# Nanobody substitutions against a bacterial molybdenum cofactor carrier

The target, a molybdenum cofactor carrier from bacteria: MPTIERIRSGGQTGADRGALDAARDAGIPITGWCPRGGWAEDAPDPPGVRAAYPELTETDTDDPADRTIRNVRDADATLIVVPAEAWHSPGTDLTRQAALRLGRPVLTLADDDLAPVTAWLETVGCRELNVAGPRESQAPGIHARTREVVRRLLRE

The starting nanobody, numbered sequentially along its chain: EVQLVESGGGTVQPGGSLRLSCEVSGTSVVTYFEGWDRQAPGKQRELVATITSDDYTRYADSVKGRFAISRDKDKNTVYLEMNNLKPEDTAVYYCDVFYLFYRDGSTAFSWGQGTQVTVSS

Co-folded model of the target and the binder:
Amino acid sequence: MPTIERIRSGGQTGADRGALDAARDAGIPITGWCPRGGWAEDAPDPPGVRAAYPELTETDTDDPADRTIRNVRDADATLIVVPAEAWHSPGTDLTRQAALRLGRPVLTLADDDLAPVTAWLETVGCRELNVAGPRESQAPGIHARTREVVRRLLRE
Amino acid sequence: EVQLVESGGGTVQPGGSLRLSCEVSGTSVVTYFEGWDRQAPGKQRELVATITSDDYTRYADSVKGRFAISRDKDKNTVYLEMNNLKPEDTAVYYCDVFYLFYRDGSTAFSWGQGTQVTVSS
């Protein structure tokens, strides 16, 4: 198994939060950029997500895209967890484009087969993994799914 | 719709310098990445330099240390300073931008028409 030492995300509901929760369950440090005020759809008022996830650092803008770009930039690799292979959103498009333009490894996981993910993490030599994907409101159940994916990656 | 207009190209001798400019116009967008690609005859288009909304920069290995990307947010203009130019730098240079429309939150990636840079003895 790759030696993931830190999990990074933007703190939003859904995939972001699932990854942070899995890291905590496993005793793995977390980090990440979040919007000014810690905004997330379930935590709209400052300190937002930082009330429960003080490890996150706010950007100086309200725009979640800036934290998304910074999280891709600052990680060794980015895993995007989505509910289906053809799933598409402005947020996941931004994450993929950020990875491509910044020369960072990126992989999208749309199924339950983690073998390609594990192999990819080993090839990259990933120690700090950024995890991204839809908000819970966009893809109900993605939080639990991402939490399980990351739990398995961190044990294996 | 976003419009991109490149300028500043030309012919220079090896070792020379040029400064490319790209004016980005259009209302109701947020730009996230701005950059420069190039395409030499018979070759695939390649990334030269990119700059993020928080001013992080990245360069192709072939131009690192010789080229510098910057921008003036007040003028919505992206620059590429090209120093110590080599014949291998001969190409059409394209300004590019990744942006989001305020109107509906959709994203797009656009390029300009390009400006020719020729480095020859």

All structures and binding changes here are computed predictions, not measurements.

## Round 1

The binder's Thr52 (CDR2) rests against target Ile69, and its Gly105 (CDR3) grazes target Pro90. What does p.Thr52Ser + p.Gly105Asp do to binding?

It strengthens predicted binding, and the pair enters the working design. Both positions keep their contacts, while binder Thr107 gains target Asp93 and binder Asp37 loses its salt bridge to target Arg101. Shedding a methyl group may ease the fit against Ile69, but neither substitution is tested alone.

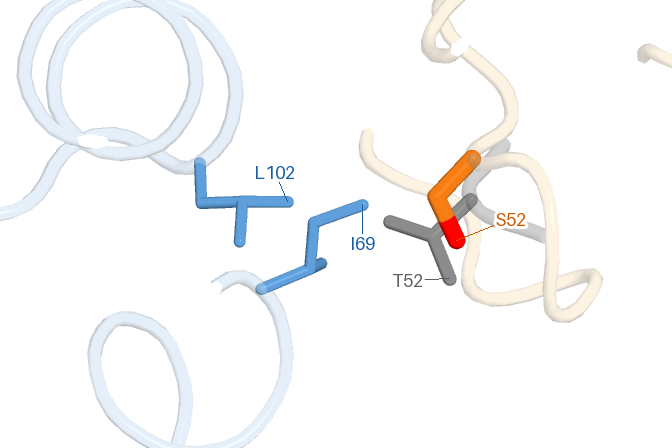
Position 52 with p.Thr52Ser near target Ile69 and Leu102, showing the old side chain in gray, the new in orange and target residues in blue. Only one of the repeated predictions is pictured each time, with dashes for its possible hydrogen bonds; the text follows the consensus of the predictions, so the two can differ.

## Round 2

Binder Gly35 (CDR1) brushes target Arg101, and Tyr56 (CDR2) lies against target Arg73 and Leu102. Would swapping in p.Gly35Leu + p.Tyr56Asn be an upgrade?

No, it is a large predicted downgrade and is discarded. No reliable binding arrangement emerges. Leucine may crowd a spot that held no side chain, or polar asparagine may suit Leu102 poorly.

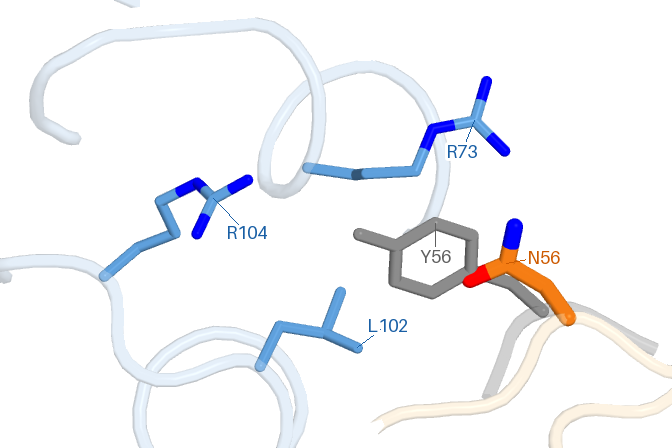
The p.Tyr56Asn substitution, overlaid on the working design's pose, near target Arg73, Leu102 and Arg104.

## Round 3

In the binder's CDR2, Ser52 touches target Ile69, while Asp54 forms a salt bridge with target Arg70 but sits near the like-charged Asp66. Does p.Ser52Arg + p.Asp54Asn improve complementarity?

No, predicted binding worsens sharply, and the working design stands. The variant's placement is too uncertain to read contacts from. A long, positive arginine plausibly fits badly beside hydrophobic Ile69 and the target's own arginines.

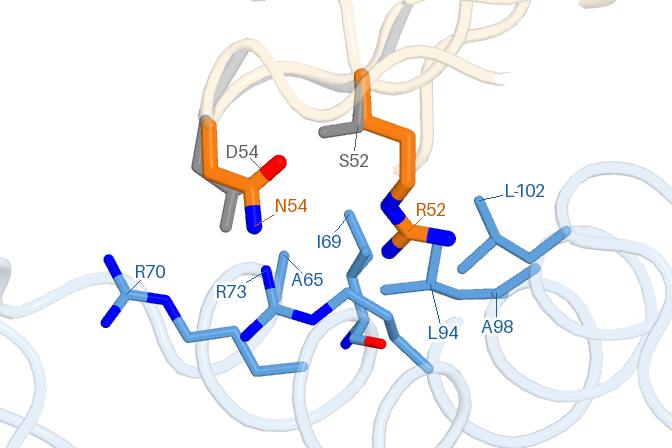
The p.Ser52Arg + p.Asp54Asn pair, overlaid on the working design's pose, near target Ile69, Arg70 and Arg73.

## Round 4

Binder Arg58 (CDR2) hydrogen-bonds to the backbone of target Arg101 and touches Leu102 and Gly103. Binder Phe98 (CDR3) covers target Asp93, Leu94 and Gln97. Would p.Arg58Trp + p.Phe98His compromise the binder's hold?

Yes, the predicted hold is far weaker, with no dependable docking, so both are dropped. Tryptophan may be too bulky here, and the more polar histidine may cover Leu94 less well.

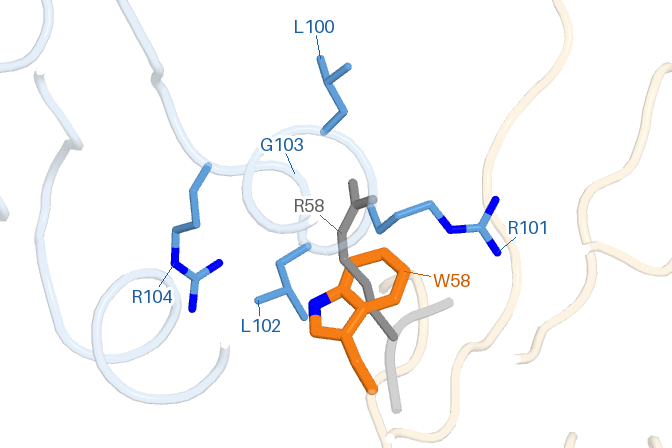
The p.Arg58Trp substitution beside target Arg101, Leu102 and Gly103.

## Round 5

Binder Phe98 still covers target Asp93, Leu94 and Gln97, and binder Asp105 skims target Pro90. What does p.Phe98Leu + p.Asp105Glu do to binding?

It greatly weakens predicted binding and is rejected. The complex cannot be modelled with confidence. Leucine keeps the hydrophobic character, so the flat ring of Phe98 may itself matter, although the longer glutamate could also contribute.

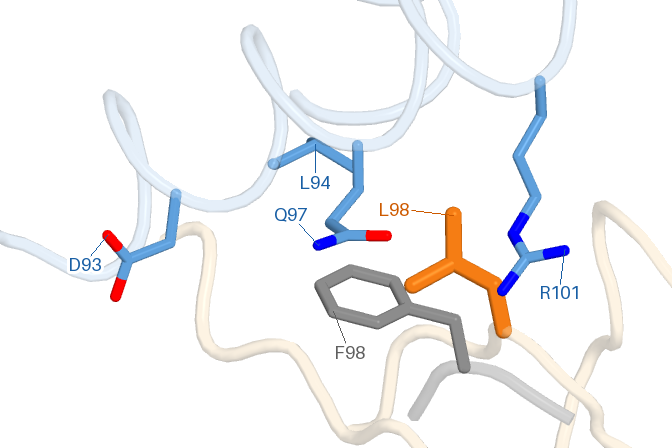
The p.Phe98Leu substitution facing target Asp93, Leu94 and Gln97.

## Round 6

Binder Tyr32 (CDR1) sits against target Ala65 and Leu94, and binder Tyr56 against target Arg73 and Leu102. Suppose p.Tyr32Gly + p.Tyr56Arg went in: would that be an upgrade?

No, the prediction is a steep downgrade, and neither is kept. The binder finds no convincing position. Glycine probably leaves a hydrophobic patch uncovered, while arginine would bring positive charge toward Arg73.

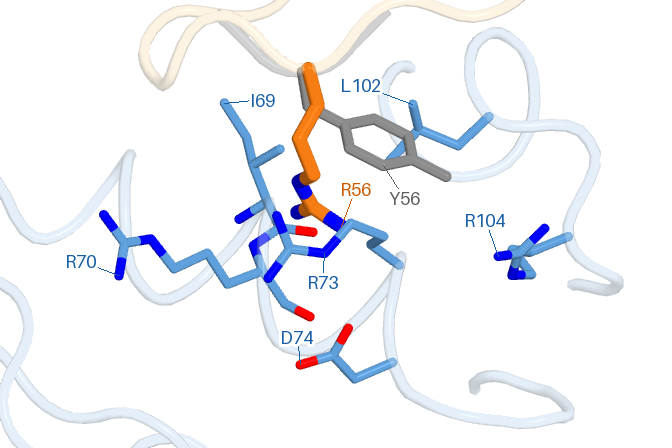
The p.Tyr56Arg substitution, overlaid on the working design's pose, near target Arg70, Arg73 and Leu102.

## Round 7

Binder Ser53 (CDR2) hydrogen-bonds to target Asp66, binder Tyr56 meets target Arg73 and Leu102, and binder Phe109 (CDR3) meets target Gln97 and Arg101. Does p.Ser53Gln + p.Tyr56Ile + p.Phe109Thr improve the fit?

No, predicted binding becomes much worse, and the trio is set aside. Glutamine may be too long to reproduce serine's hydrogen bond, but without a trustworthy structure the cause stays open.

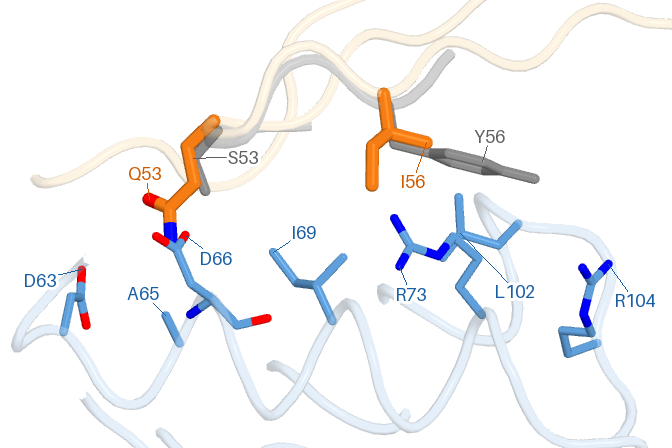
The p.Ser53Gln + p.Tyr56Ile substitutions, overlaid on the working design's pose, near target Asp66, Arg73 and Leu102.

## Round 8

In the binder's CDR1, Val30 has no consistent target contact, and Tyr32 touches target Ala65 and Leu94. Is p.Val30Lys + p.Tyr32Phe likely to compromise the hold?

Unlikely; the hold is predicted to tighten, and both join the working design. Lys30 forms a salt bridge with Asp63 in a target loop, and Phe32 keeps the old ring's partners. The added charge pair and a hydroxyl-free ring on a nonpolar patch could each help.

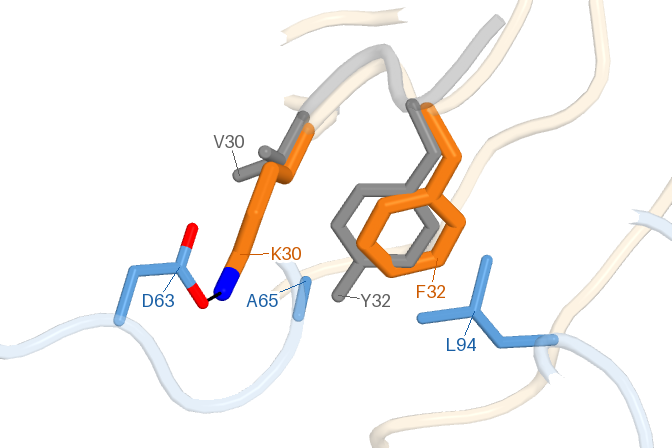
The p.Val30Lys + p.Tyr32Phe pair with target Asp63, Ala65 and Leu94.

## Round 9

Binder Ser52 touches target Ile69, and binder Tyr56 now leans on target Arg73. What does p.Ser52Gly + p.Tyr56Phe do to binding?

It weakens predicted binding severely, so the working design is unchanged. No well-defined complex is predicted. Glycine may give up the Ile69 contact and loosen CDR2, though the loss of tyrosine's hydroxyl cannot be ruled out as a cause.

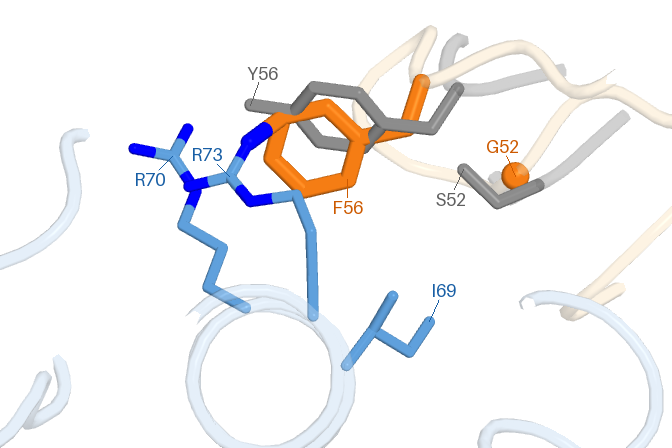
The p.Ser52Gly + p.Tyr56Phe pair near target Ile69, Arg70 and Arg73.

## Round 10

Binder Asp54 pairs with target Arg70 while lying close to negatively charged Asp66, and binder Tyr56 leans on target Arg73. Would swapping in p.Asp54Ala + p.Tyr56Val be an upgrade?

Yes, it is a predicted upgrade and is carried forward. Ala54 nestles against target Asp66 and Ile69, and Val56 reaches target Ile69, Arg73 and Leu102. Binder Leu47 and Thr107 lose touch with target Arg101 and Pro90, respectively. Relief of charge repulsion and a compact nonpolar fit may outweigh the lost salt bridge. Earlier replacements at both positions had other partners, so they are not clean comparisons.

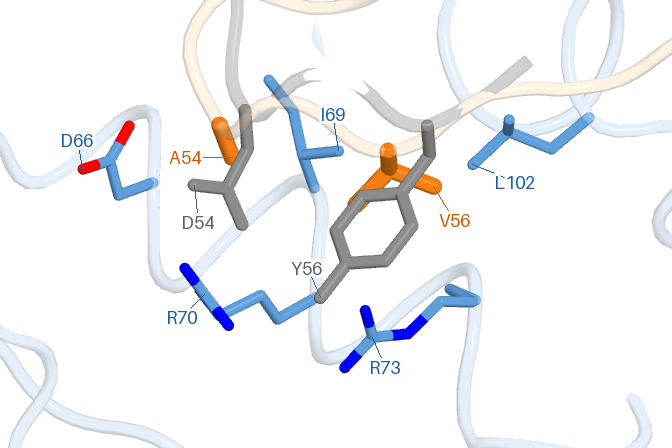
The p.Asp54Ala + p.Tyr56Val pair among target Asp66, Ile69, Arg70, Arg73 and Leu102.

## Round 11

Binder Phe33 (CDR1) sits among target Ile69, Leu94, Ala98, Arg101 and Leu102, while binder Phe98 covers target Asp93, Leu94 and Gln97. Does p.Phe33Asn + p.Phe98Val improve complementarity?

No, predicted binding falls steeply, and both rings stay. The variant has no credible docked structure. Smaller side chains, one of them polar, probably leave the hydrophobic middle of the site poorly filled.

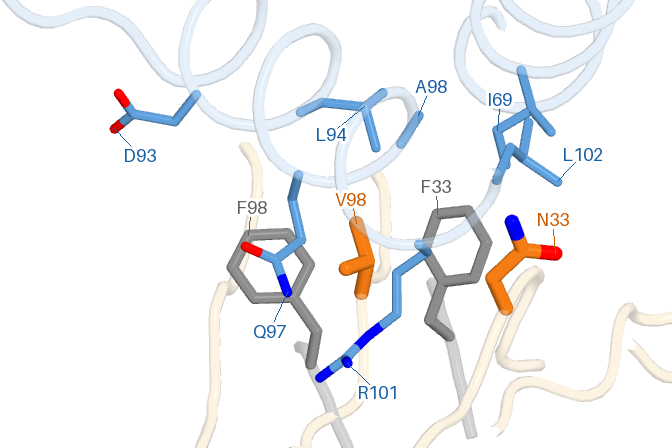
The p.Phe33Asn + p.Phe98Val pair facing target Ile69, Leu94, Gln97, Ala98 and Arg101.

## Round 12

Binder Glu34 (CDR1) grazes target Arg101, and binder Arg58 bonds to that residue's backbone and touches target Leu102. Would p.Glu34Thr + p.Arg58Gly compromise the hold?

Probably not; a firmer hold is predicted, and the working design takes both. Thr34 and Gly58 only brush Arg101 and Leu102, respectively. Binder Leu47 regains target Arg101 and Val56 gains target Arg70, while binder Phe33, Ala54 and Phe109 lose some contact. Less bulk at 58 may let the binder settle, but the contacts do not clearly explain the gain.

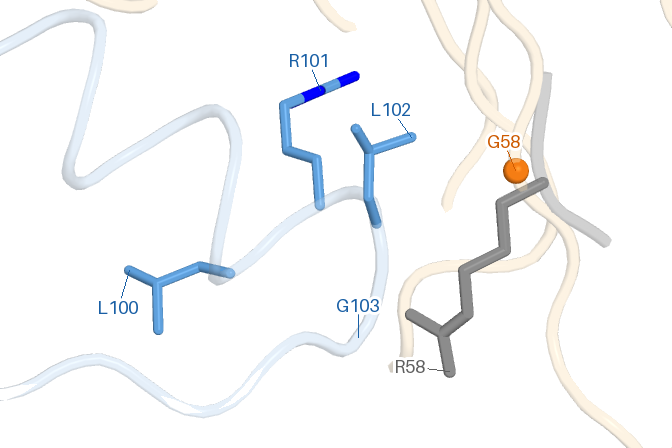
The p.Arg58Gly substitution beside target Arg101, Leu102 and Gly103.

## Round 13

Binder Phe32 touches target Ala65 and Leu94, binder Ser52 touches target Ile69, and binder Phe109 touches target Gln97. What does p.Phe32Tyr + p.Ser52Thr + p.Phe109Thr do to binding?

It weakens predicted binding greatly and is not adopted. Tyr32 and Thr52 keep the same partners, and Thr109 only skims target Gln97 and Arg101. Binder Phe33 gains Gln97, but Ala54 and Val56 lose target Asp66 and Arg70, respectively. The restored hydroxyl at 32 and methyl at 52 may nudge CDR2 out of place.

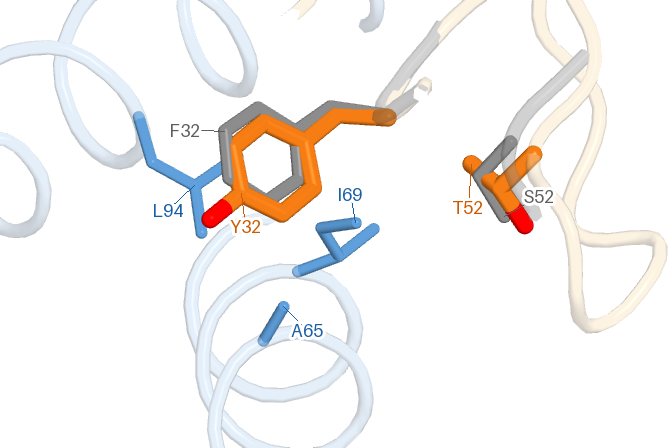
The p.Phe32Tyr + p.Ser52Thr substitutions against target Ala65, Ile69 and Leu94.

## Round 14

Binder Phe32 spans target Ala65 and Leu94, and binder Phe109 rests on target Gln97. Suppose p.Phe32Gln + p.Phe109Trp went in: would that be an upgrade?

No, it is a major predicted downgrade and is left behind. Gln32 keeps Leu94 but loses Ala65, and Trp109 finds no new partner. Binder Asp105 moves onto target Pro90, while Val56 loses target Arg70. A flexible, polar amide likely covers the nonpolar patch worse than a ring does.

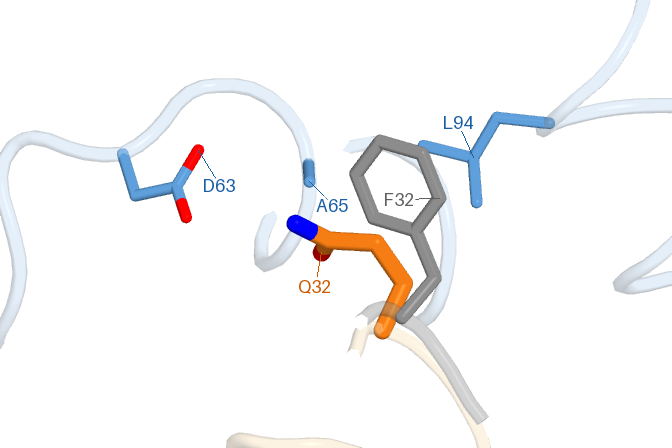
The p.Phe32Gln substitution near target Asp63, Ala65 and Leu94.

## Round 15

Binder Phe33 contacts target Ile69, Ala98 and Arg101, and binder Phe98 contacts target Asp93, Leu94 and Gln97. Does p.Phe33Leu + p.Phe98Thr improve the fit?

No, predicted binding is far worse, and the pair is dropped. Leu33 keeps its predecessor's partners, but Thr98 retains only Gln97. Binder Asp37 regains its salt bridge to target Arg101, yet Thr50 loses its hydrogen bond there, amid other shifts. Uncovering Leu94 is a plausible cause, consistent with the other replacements of Phe98.

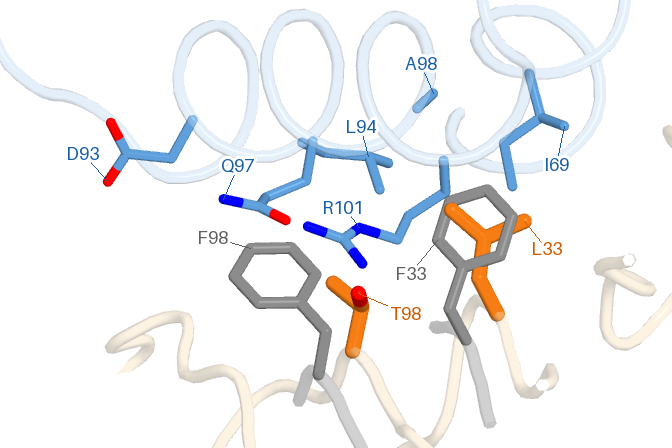
The p.Phe33Leu + p.Phe98Thr pair near target Ile69, Asp93, Leu94, Gln97 and Arg101.

## Round 16

Binder Ser28 and Thr31 (CDR1) make no consistent target contact, and binder Phe109 rests on target Gln97. Is p.Ser28Gly + p.Thr31Ile + p.Phe109Thr likely to compromise the hold?

Unlikely; the predicted hold tightens, and all three are kept. Gly28 and Ile31 still lack steady partners, Thr109 grazes target Gln97 and Arg101, and binder Asp105 settles onto target Pro90. These contacts leave the gain unexplained, though CDR1's shape may change. Since Thr109 is tolerated here, its companion substitutions become likelier causes of the losses in rounds 7 and 13.

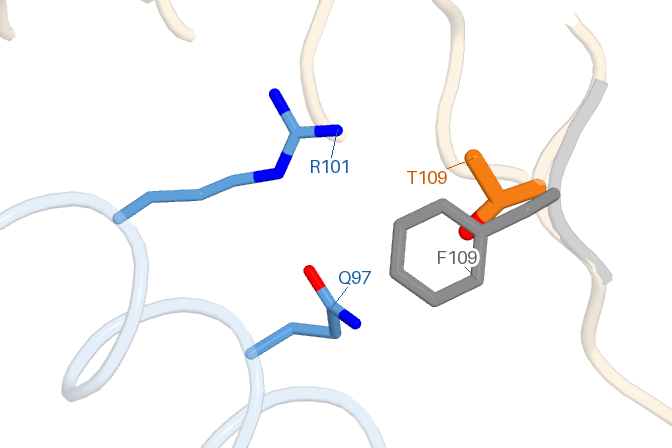
The p.Phe109Thr substitution beside target Gln97 and Arg101.

## The resulting design

The best design overall carries the substitutions from rounds 1, 8, 10, 12 and 16. Its interface is confidently modelled, and its predicted binding is far better than the starting nanobody's.

Its sequence: EVQLVESGGGTVQPGGSLRLSCEVSGTGVKIFFTGWDRQAPGKQRELVATISSADVTGYADSVKGRFAISRDKDKNTVYLEMNNLKPEDTAVYYCDVFYLFYRDDSTATSWGQGTQVTVSS

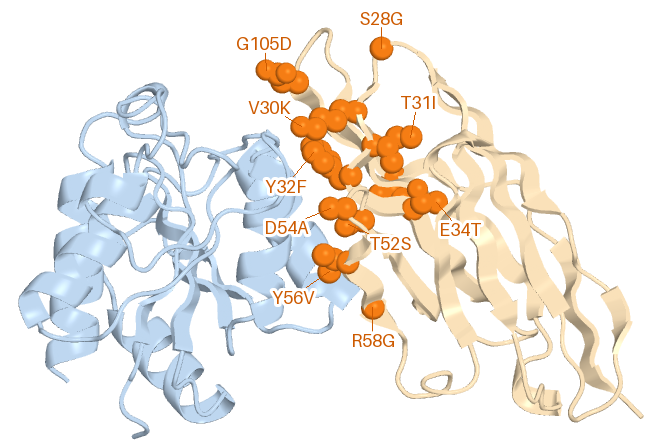
The final complex, with the target in pale blue, the binder in pale orange and side chains that differ from the start as orange spheres.

## What this target wants

The predictions favor hydrophobic cover for a largely helical target surface formed by Ala65, Ile69, Leu94, Ala98 and Leu102. Binder Phe32, Phe33 and Phe98 supply most of it. In CDR2 they favor compact side chains: Ser52 against target Ile69, Ala54 against Asp66 with a backbone hydrogen bond to Arg70, and Val56 against Ile69, Arg70 and Leu102. Binder position 58 needs no side chain, and 109 needs no ring.

Around this core, the predictions favor matched polar partners. Binder Lys30 pairs with target Asp63, and binder Thr107 hydrogen-bonds to target Asp93. Target Arg101 receives a salt bridge from binder Asp96, a hydrogen bond from Thr50 and contact from Leu47. Binder Leu100 and Asp105 cover target Pro90.

The predictions argue against replacing the phenylalanines at binder positions 32, 33 and 98, against bulk at 52 and 58, against glycine at 52, and against arginine in CDR2 facing the target's arginines. Because every round combines substitutions, these preferences for single positions remain inferences.